# Tuning a nanobody against a DUF7734 domain

The starting design is a nanobody (VHH) that lies across several strands and neighboring loops of a DUF7734 domain-containing protein from Cyanophyceae. None of these binders has been made or tested, so both structures and binding effects are computed.

Target sequence: MSPLQQLEAYSQQHPQEVLLVSARWLDGANREQEDCVMVFKGFSSSLMHSTAVDPDLPVLPTQAEILTIDRLASPYHPDQPQYLEQNLTWEGFVAQYLNIG

Starting design: QVQLQESGGGLVQAGGSLRLSCTTSGFSVGRAFMSWFRQAPGEEREFVGEIFPLDGGTRYADSVKGRFTISRDNAKNTFYLQMNSLKTEDTAVYYCARARRLNSADNLELYDPWGQGTQVTVSS

Modelled complex:
Amino acid sequence: MSPLQQLEAYSQQHPQEVLLVSARWLDGANREQEDCVMVFKGFSSSLMHSTAVDPDLPVLPTQAEILTIDRLASPYHPDQPQYLEQNLTWEGFVAQYLNIG
Amino acid sequence: QVQLQESGGGLVQAGGSLRLSCTTSGFSVGRAFMSWFRQAPGEEREFVGEIFPLDGGTRYADSVKGRFTISRDNAKNTFYLQMNSLKTEDTAVYYCARARRLNSADNLELYDPWGQGTQVTVSS
């Protein structure tokens, strides 16, 4: 399972939460690209890149690195966000929430 | 083909209420950024508010906050603007639009498509 797939599985079990996932990668011209991905009830949506009409397009490129994960009470209201926890690393999120057993 | 169609505009007395609808096709309204804009004569299009994909979080322009409410019905593929406590300055053509990504309201080029608009007129 990719990290994003694991976060989607988490979100299915926590329907009152939404995750904001910061990620980065280098594109084909070695320029740094960033995205914020919303994860909710088992689905992911890119917030900073195009919302393609083709559902088969990946949300993140395979080389993307997860920088931080924020847990919020759903729904995400950008003017008044209700953070449960901010700036988790992938490793910290795994240790605290993904109960690898 | 992606299409947006507004309806529900009309003449309403100040202090009254009106509900606009945006019927969409060619994409899932629940997986898109959907926004309402308005344009008074001689002015630029002004952001009114938007709803986020997936969890349905919303945000609003300060001028309408507390009076307007955005919602959607994913089964009907329809996006709504409930307008309460209407003022004469709310008189405008109202447009729904889909954003290609998270966007500031100042970058109108990132909205595609736009609806054709519905007139709202608030009389004193």

Numbering runs sequentially along each chain, not by an antibody scheme. Residues belong to the binder unless marked as the target's.

Of the three binding loops, CDR2 supplies most of the interface. Leu54 rests on target Met38, Phe40, Phe43, Ser44 and Ser45, and Phe52 on target Met38, Leu47, Tyr76 and Pro78. Asp55, Thr58 and Arg59 follow the target's Pro75 to Asp79 loop, where framework Lys65 adds a salt bridge. CDR1 reaches target Ser44 and Leu47, while CDR3 runs along the target's Leu47 to Thr51 loop.

Each variant is compared with the working design, the best so far, which is initially this nanobody.

## G56D + R101T

Is G56D + R101T an upgrade over the working design for binding?

Prediction: No, it's a large downgrade.

Gly56 only grazes target Pro75, while the long side chain of Arg101 lies against target Met48 and His49. The variant cannot be placed reliably on the target, so its new contacts are unknown and neither substitution can be blamed alone. Both are dropped.

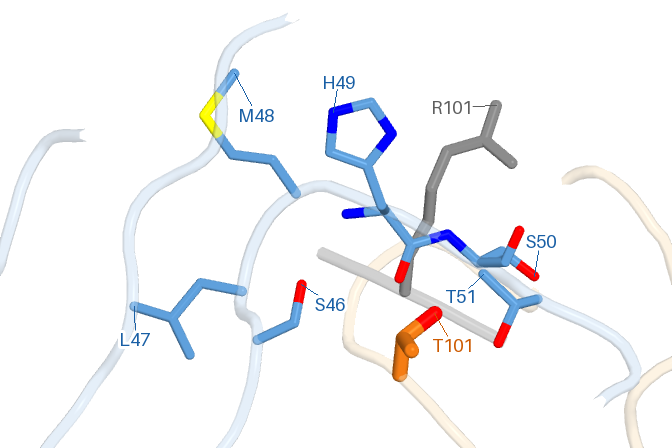
R101T beside target Leu47, Met48 and His49, with the old side chain gray, the new one orange and target residues blue. These views use one predicted model apiece and draw its polar contacts as dashes; a bond that most other predictions lack is treated as absent in the text.

## F33W + D55I + R101K + L102G

Would you expect F33W + D55I + R101K + L102G to loosen this binder's hold?

Prediction: Yes, it loosens greatly.

Phe33 and Leu102 both lean on target Leu47, and Asp55 hydrogen-bonds to the backbone of target Tyr76. Isoleucine cannot make that side-chain bond, and glycine has no side chain to offer. Either loss could matter, though the variant's pose is too uncertain to tell. The working design stays.

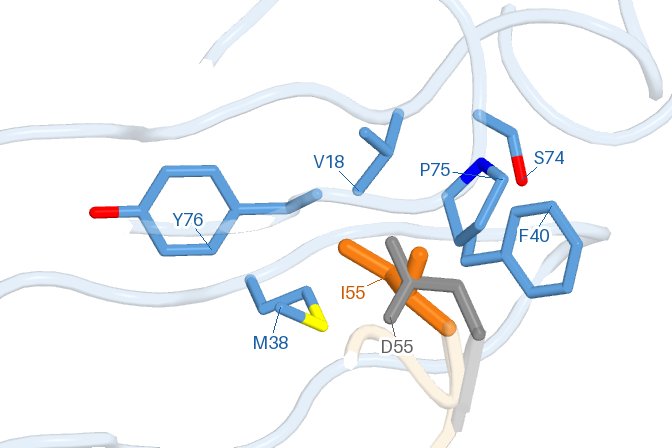
D55I, laid onto the earlier pose, near target Met38, Phe40, Pro75 and Tyr76.

## R31W + G56F + G57W + T58S

Compare R31W + G56F + G57W + T58S with the working design: which binds more tightly?

Prediction: The working design does, by far, and it is retained.

Arg31 hydrogen-bonds to the backbone of target Ser44, and the Thr58 backbone to target His77. Gly56 and Gly57 skim the target loop around Pro75. Large rings in place of these glycines may crowd that loop or distort CDR2, but no dependable pose emerges to check this.

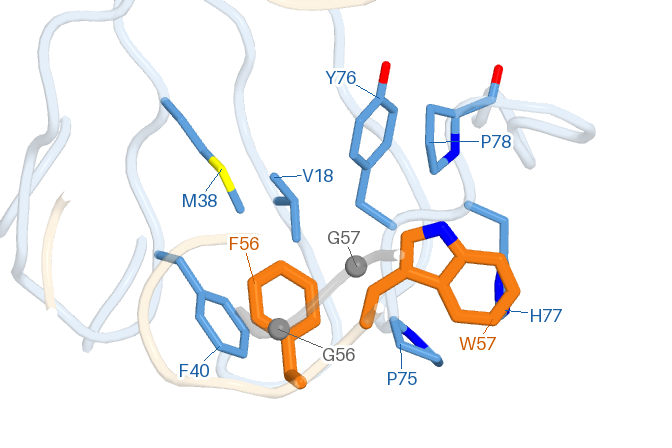
G57W and G56F near target Pro75, Tyr76, His77 and Pro78.

## L54G + R101N

Is this binder improved by L54G + R101N?

Prediction: It appears not; binding worsens sharply.

Leu54 covers the hydrophobic patch of target Met38, Phe40 and Phe43, which glycine would probably leave bare. Asparagine also has less reach than Arg101 toward target Met48. The variant's placement is unresolved and the effects cannot be separated. Neither substitution is kept.

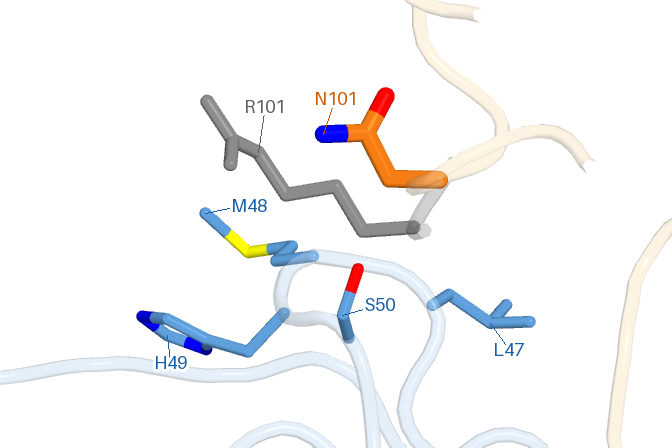
R101N beside target Leu47, Met48, His49 and Ser50.

## R31H + G57P + R101F + L102E

After R31H + G57P + R101F + L102E, does the nanobody bind more or less avidly?

Prediction: Much less avidly, it seems.

Glutamate brings a charge to where Leu102 meets nonpolar target Leu47. Histidine may fall short of target Ser44, and proline restricts a flexible spot in CDR2. These remain possibilities, since the modelled complex is unreliable. The variant is set aside.

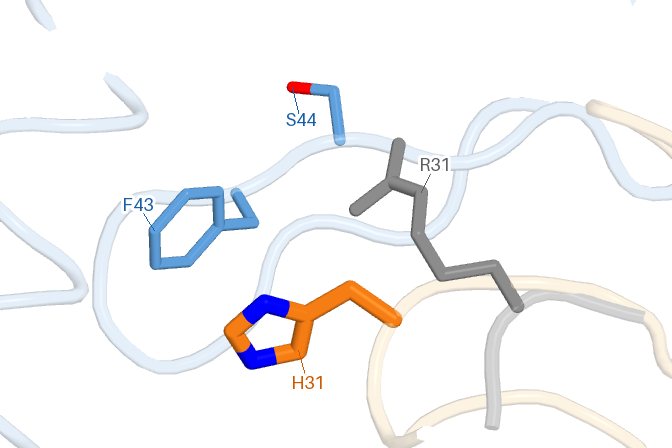
R31H next to target Phe43 and Ser44.

## P53I + D55E + R59S + R100P

What is your estimate: does P53I + D55E + R59S + R100P improve, impair or maintain binding?

Prediction: Likely impairs it, severely.

In the working design, Arg59 rests on target Pro78 and the Arg100 backbone hydrogen-bonds to target Thr51. Removing one proline and adding another could reshape both CDR2 and CDR3, while glutamate may overshoot Asp55's bond to target Tyr76. No clear pose settles the cause, and nothing carries forward.

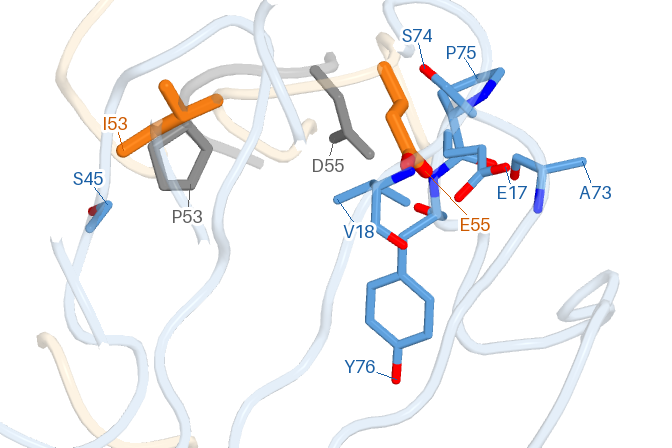
D55E and P53I, laid onto the earlier pose, near target Val18, Ser45, Pro75 and Tyr76.

## G57S + R101T

Is G57S + R101T an upgrade for binding?

Prediction: No, it's a steep downgrade.

Gly57 only brushes target Pro75, Tyr76 and His77, and the variant has no trustworthy pose, so contacts explain little. Glycine may allow a backbone shape that serine disfavors, but the Arg101 side chain is lost at the same time. The working design stands.

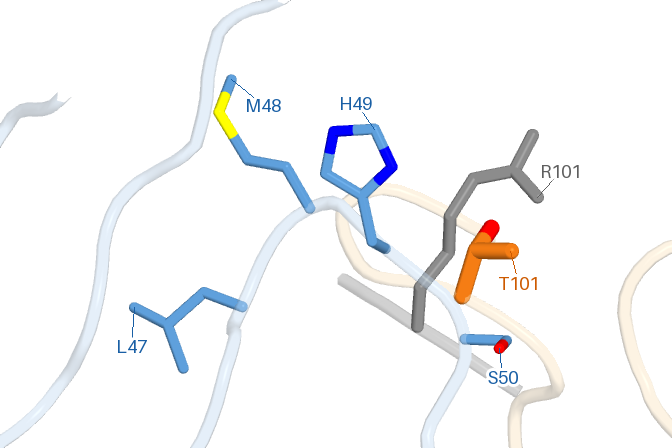
R101T, laid onto the earlier pose, beside target Met48 and His49.

## F33L + R101N + S104A + A105G

Would you expect F33L + R101N + S104A + A105G to loosen the hold on the target?

Prediction: Yes, it loosens a great deal.

Ser104 and Ala105 make no lasting contact, whereas Phe33 and Arg101 together cover target Leu47 to His49. Shrinking both could weaken that cover, although indirect effects on CDR3 are also possible. The variant finds no convincing position and is discarded.

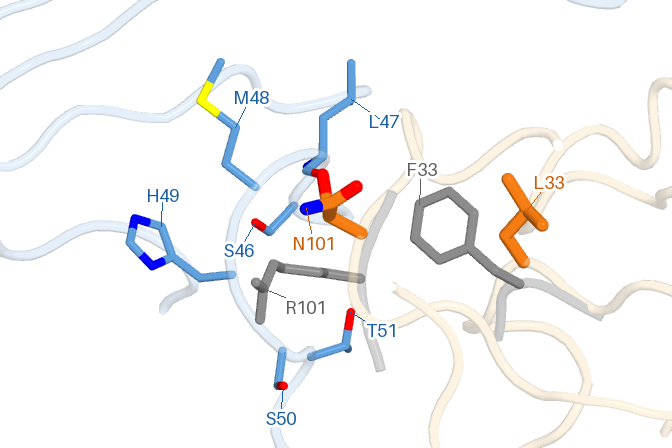
R101N and F33L along the target loop from Ser46 to Thr51.

## F33Y + R101G

Which binds the target more tightly, F33Y + R101G or the working design?

Prediction: The working design does, by a wide margin.

Tyrosine adds a polar hydroxyl to the ring that meets target Leu47. Glycine removes the side chain lying on target Met48 and His49 and may make CDR3 floppier. With the new arrangement in doubt, either could be responsible, and neither is adopted.

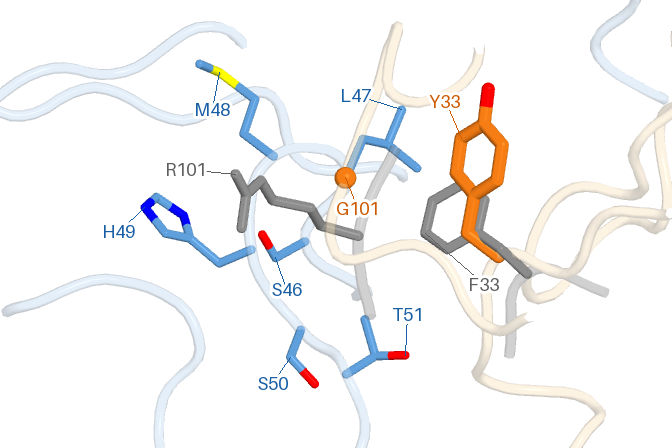
R101G and F33Y near target Leu47, Met48, His49 and Ser50.

## G30F + F33M + L102Y + A105G

Is this binder improved by G30F + F33M + L102Y + A105G?

Prediction: It appears so, and by a large margin.

Gly30 makes no stable contact, but Phe30 reaches target Phe43, extending the hydrophobic interface beside Leu54. Met33 and Tyr102 both stay against target Leu47, and Tyr102 preserves the backbone-to-backbone hydrogen bond with it. Position 105 still has no steady partner.

Elsewhere, the Arg31 backbone gains a hydrogen bond to target Ser45, and Pro53 settles onto target Met38 and Leu47. Asp55 loses touch with target Met38, and Arg101 with target His49. The new aromatic pairing is an attractive explanation, but the credit belongs to the whole set, which becomes the working design.

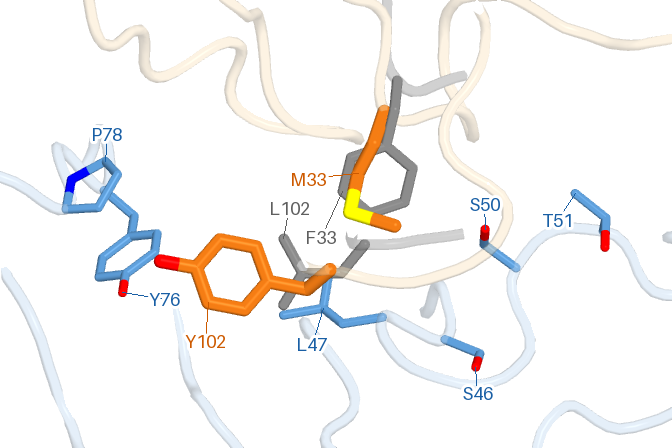
L102Y and F33M near target Leu47, Ser50 and Thr51.

## R101T + D106G

After R101T + D106G, does the nanobody bind more or less avidly?

Prediction: Apparently neither; binding looks about the same.

Thr101 keeps contact with target Met48 and hydrogen-bonds to the backbones of target Leu47 and Met48. Position 106 has no regular contact either way. Nearby changes may offset each other: Tyr102 gains target Cys36 and Met48, for example, while Met33 loses target Leu47.

Arginine therefore seems replaceable at 101 here. The earlier R101T setbacks may reflect the accompanying changes at Gly56 and Gly57, or the different background. The working design keeps Arg101 and Asp106.

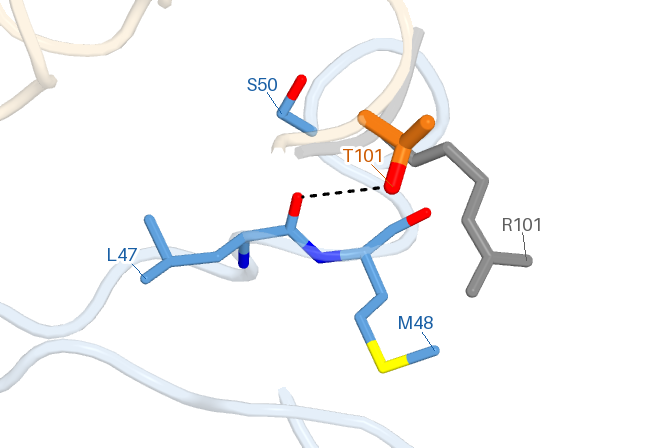
R101T beside target Leu47, Met48 and Ser50.

## F30R + R101G

Would you estimate that F30R + R101G improves, impairs or maintains binding?

Prediction: Likely impairs it, heavily.

Arg30 still lies against target Phe43, but a charged group is probably a poorer partner there than a nonpolar ring. Gly101 merely skirts target Met48, and the neighboring Arg100 loses a backbone hydrogen bond to target Ser50. Both sites may contribute, and the pair is dropped.

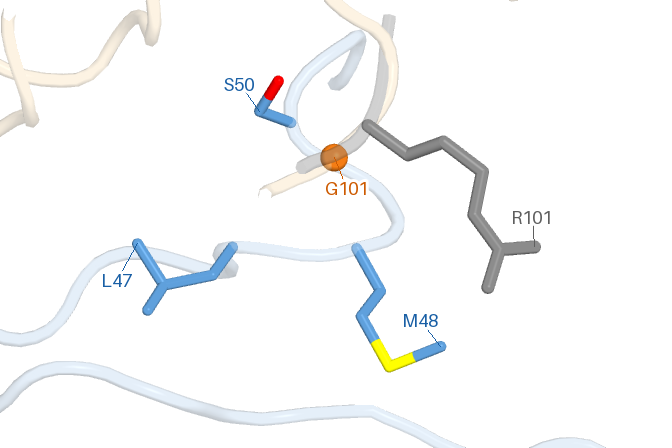
R101G near target Leu47, Met48 and Ser50.

## F30V + R31E + P53L + D55L

Is F30V + R31E + P53L + D55L a binding upgrade over the working design?

Prediction: No, it's a major downgrade.

Valine offers target Phe43 less surface. Glutamate cannot donate Arg31's hydrogen bond to target Ser44, and leucine cannot reproduce Asp55's to target Tyr76. Replacing Pro53 may also disturb the fit on target Leu47. The pose is too doubtful to apportion blame, and the working design remains.

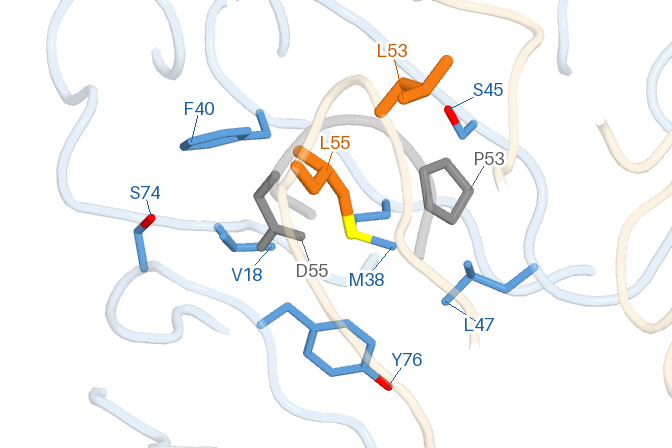
D55L and P53L among target Met38, Phe40, Leu47 and Tyr76.

## L54H + Y102L

Would you expect L54H + Y102L to loosen this binder's hold?

Prediction: Yes, it loosens drastically.

Histidine brings a polar ring to the hydrophobic patch around target Phe40, and Y102L restores the starting residue beside target Leu47. Without a reliable pose, the cause is an inference. A need for nonpolar bulk at 54 would fit both this result and L54G, though neither isolates it. Leu54 and Tyr102 stay.

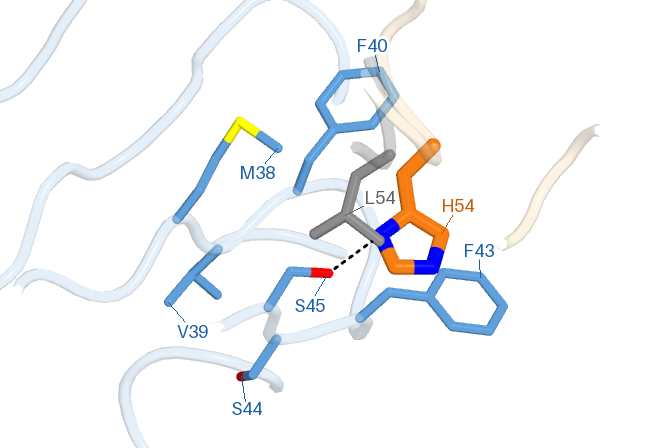
L54H among target Met38, Phe40, Phe43 and Ser45.

## F30E + R31S + D55E + R100T

Compare F30E + R31S + D55E + R100T with the working design: which binds more tightly?

Prediction: The working design does, by a long way.

A charge replaces the ring on target Phe43, serine lacks Arg31's reach toward target Ser44, and glutamate lengthens the side chain facing target Tyr76. Threonine might also shift Arg100's backbone bonding to target Ser50. Where this variant sits is unclear, and it goes no further.

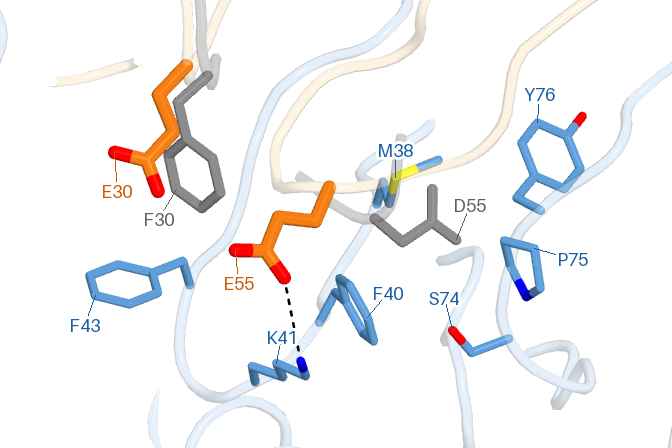
D55E and F30E near target Phe40, Phe43, Pro75 and Tyr76.

## M33L + S104A

Is this binder improved by M33L + S104A?

Prediction: It appears so; binding is better.

Leu33 gives up methionine's contact with target Leu47 and only brushes target Ser50, while position 104 has no steady contact before or after. Asp55 regains target Met38 as Pro53 loses it, and Tyr102 picks up target Met48. The substituted residues' own contacts do not explain the gain, which may come from the loops settling differently. Both substitutions are kept.

Leu33 and Ala104 also appear in the discarded F33L + R101N + S104A + A105G variant, a reminder that a poor set can contain usable substitutions.

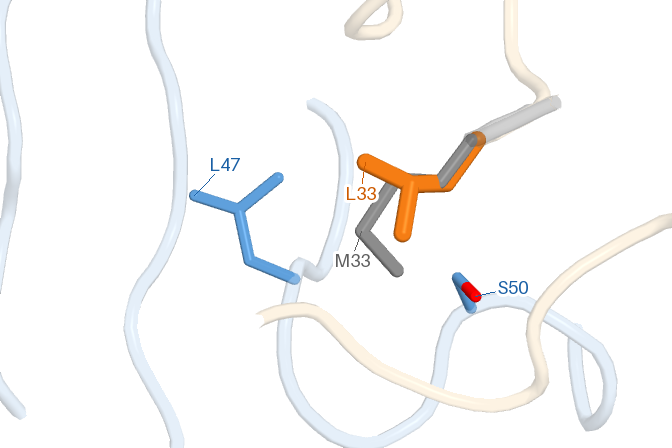
M33L near target Leu47 and Ser50.

## The resulting design

The best design overall carries G30F + F33L + L102Y + S104A + A105G. It is predicted to bind far better than the start, with a confidently modelled interface.

Final design: QVQLQESGGGLVQAGGSLRLSCTTSGFSVFRALMSWFRQAPGEEREFVGEIFPLDGGTRYADSVKGRFTISRDNAKNTFYLQMNSLKTEDTAVYYCARARRYNAGDNLELYDPWGQGTQVTVSS

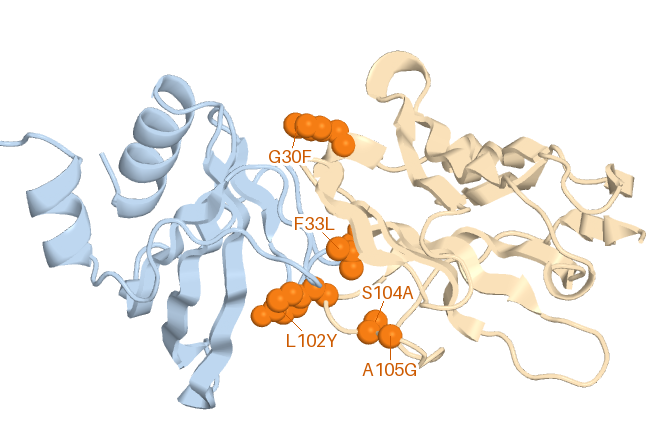
The whole final complex, with the target pale blue, the binder pale orange and side chains that differ from the start as orange spheres.

## What this target wants

The predictions favor hydrophobic cover over target Met38, Phe40, Phe43 and Leu47, supplied by aromatic Phe30 and Phe52 and aliphatic Pro53 and Leu54. Around it, they favor a long hydrogen-bond donor at 31 and a short acidic side chain at 55, both bonding to the target backbone. The Thr58 backbone, Arg59 and Lys65 engage target His77 to Asp79.

In CDR3, the favored design uses the backbone of Ala99, Arg100 and Tyr102 to bond with target Ser50 and Leu47, and lays the Tyr102 ring over target Cys36, Leu47 and Met48. Arginine or threonine can serve at 101 against target Met48. Leu33 does well alongside small residues at 104 and 105.

The predictions disfavor variants with charge at 30 or 102, glycine at 54, 101 or 102, histidine at 54, or replacements for Arg31, Pro53, Asp55, Gly56 or Gly57. Because every variant combines substitutions, these preferences are inferred from patterns and are not established for any single position.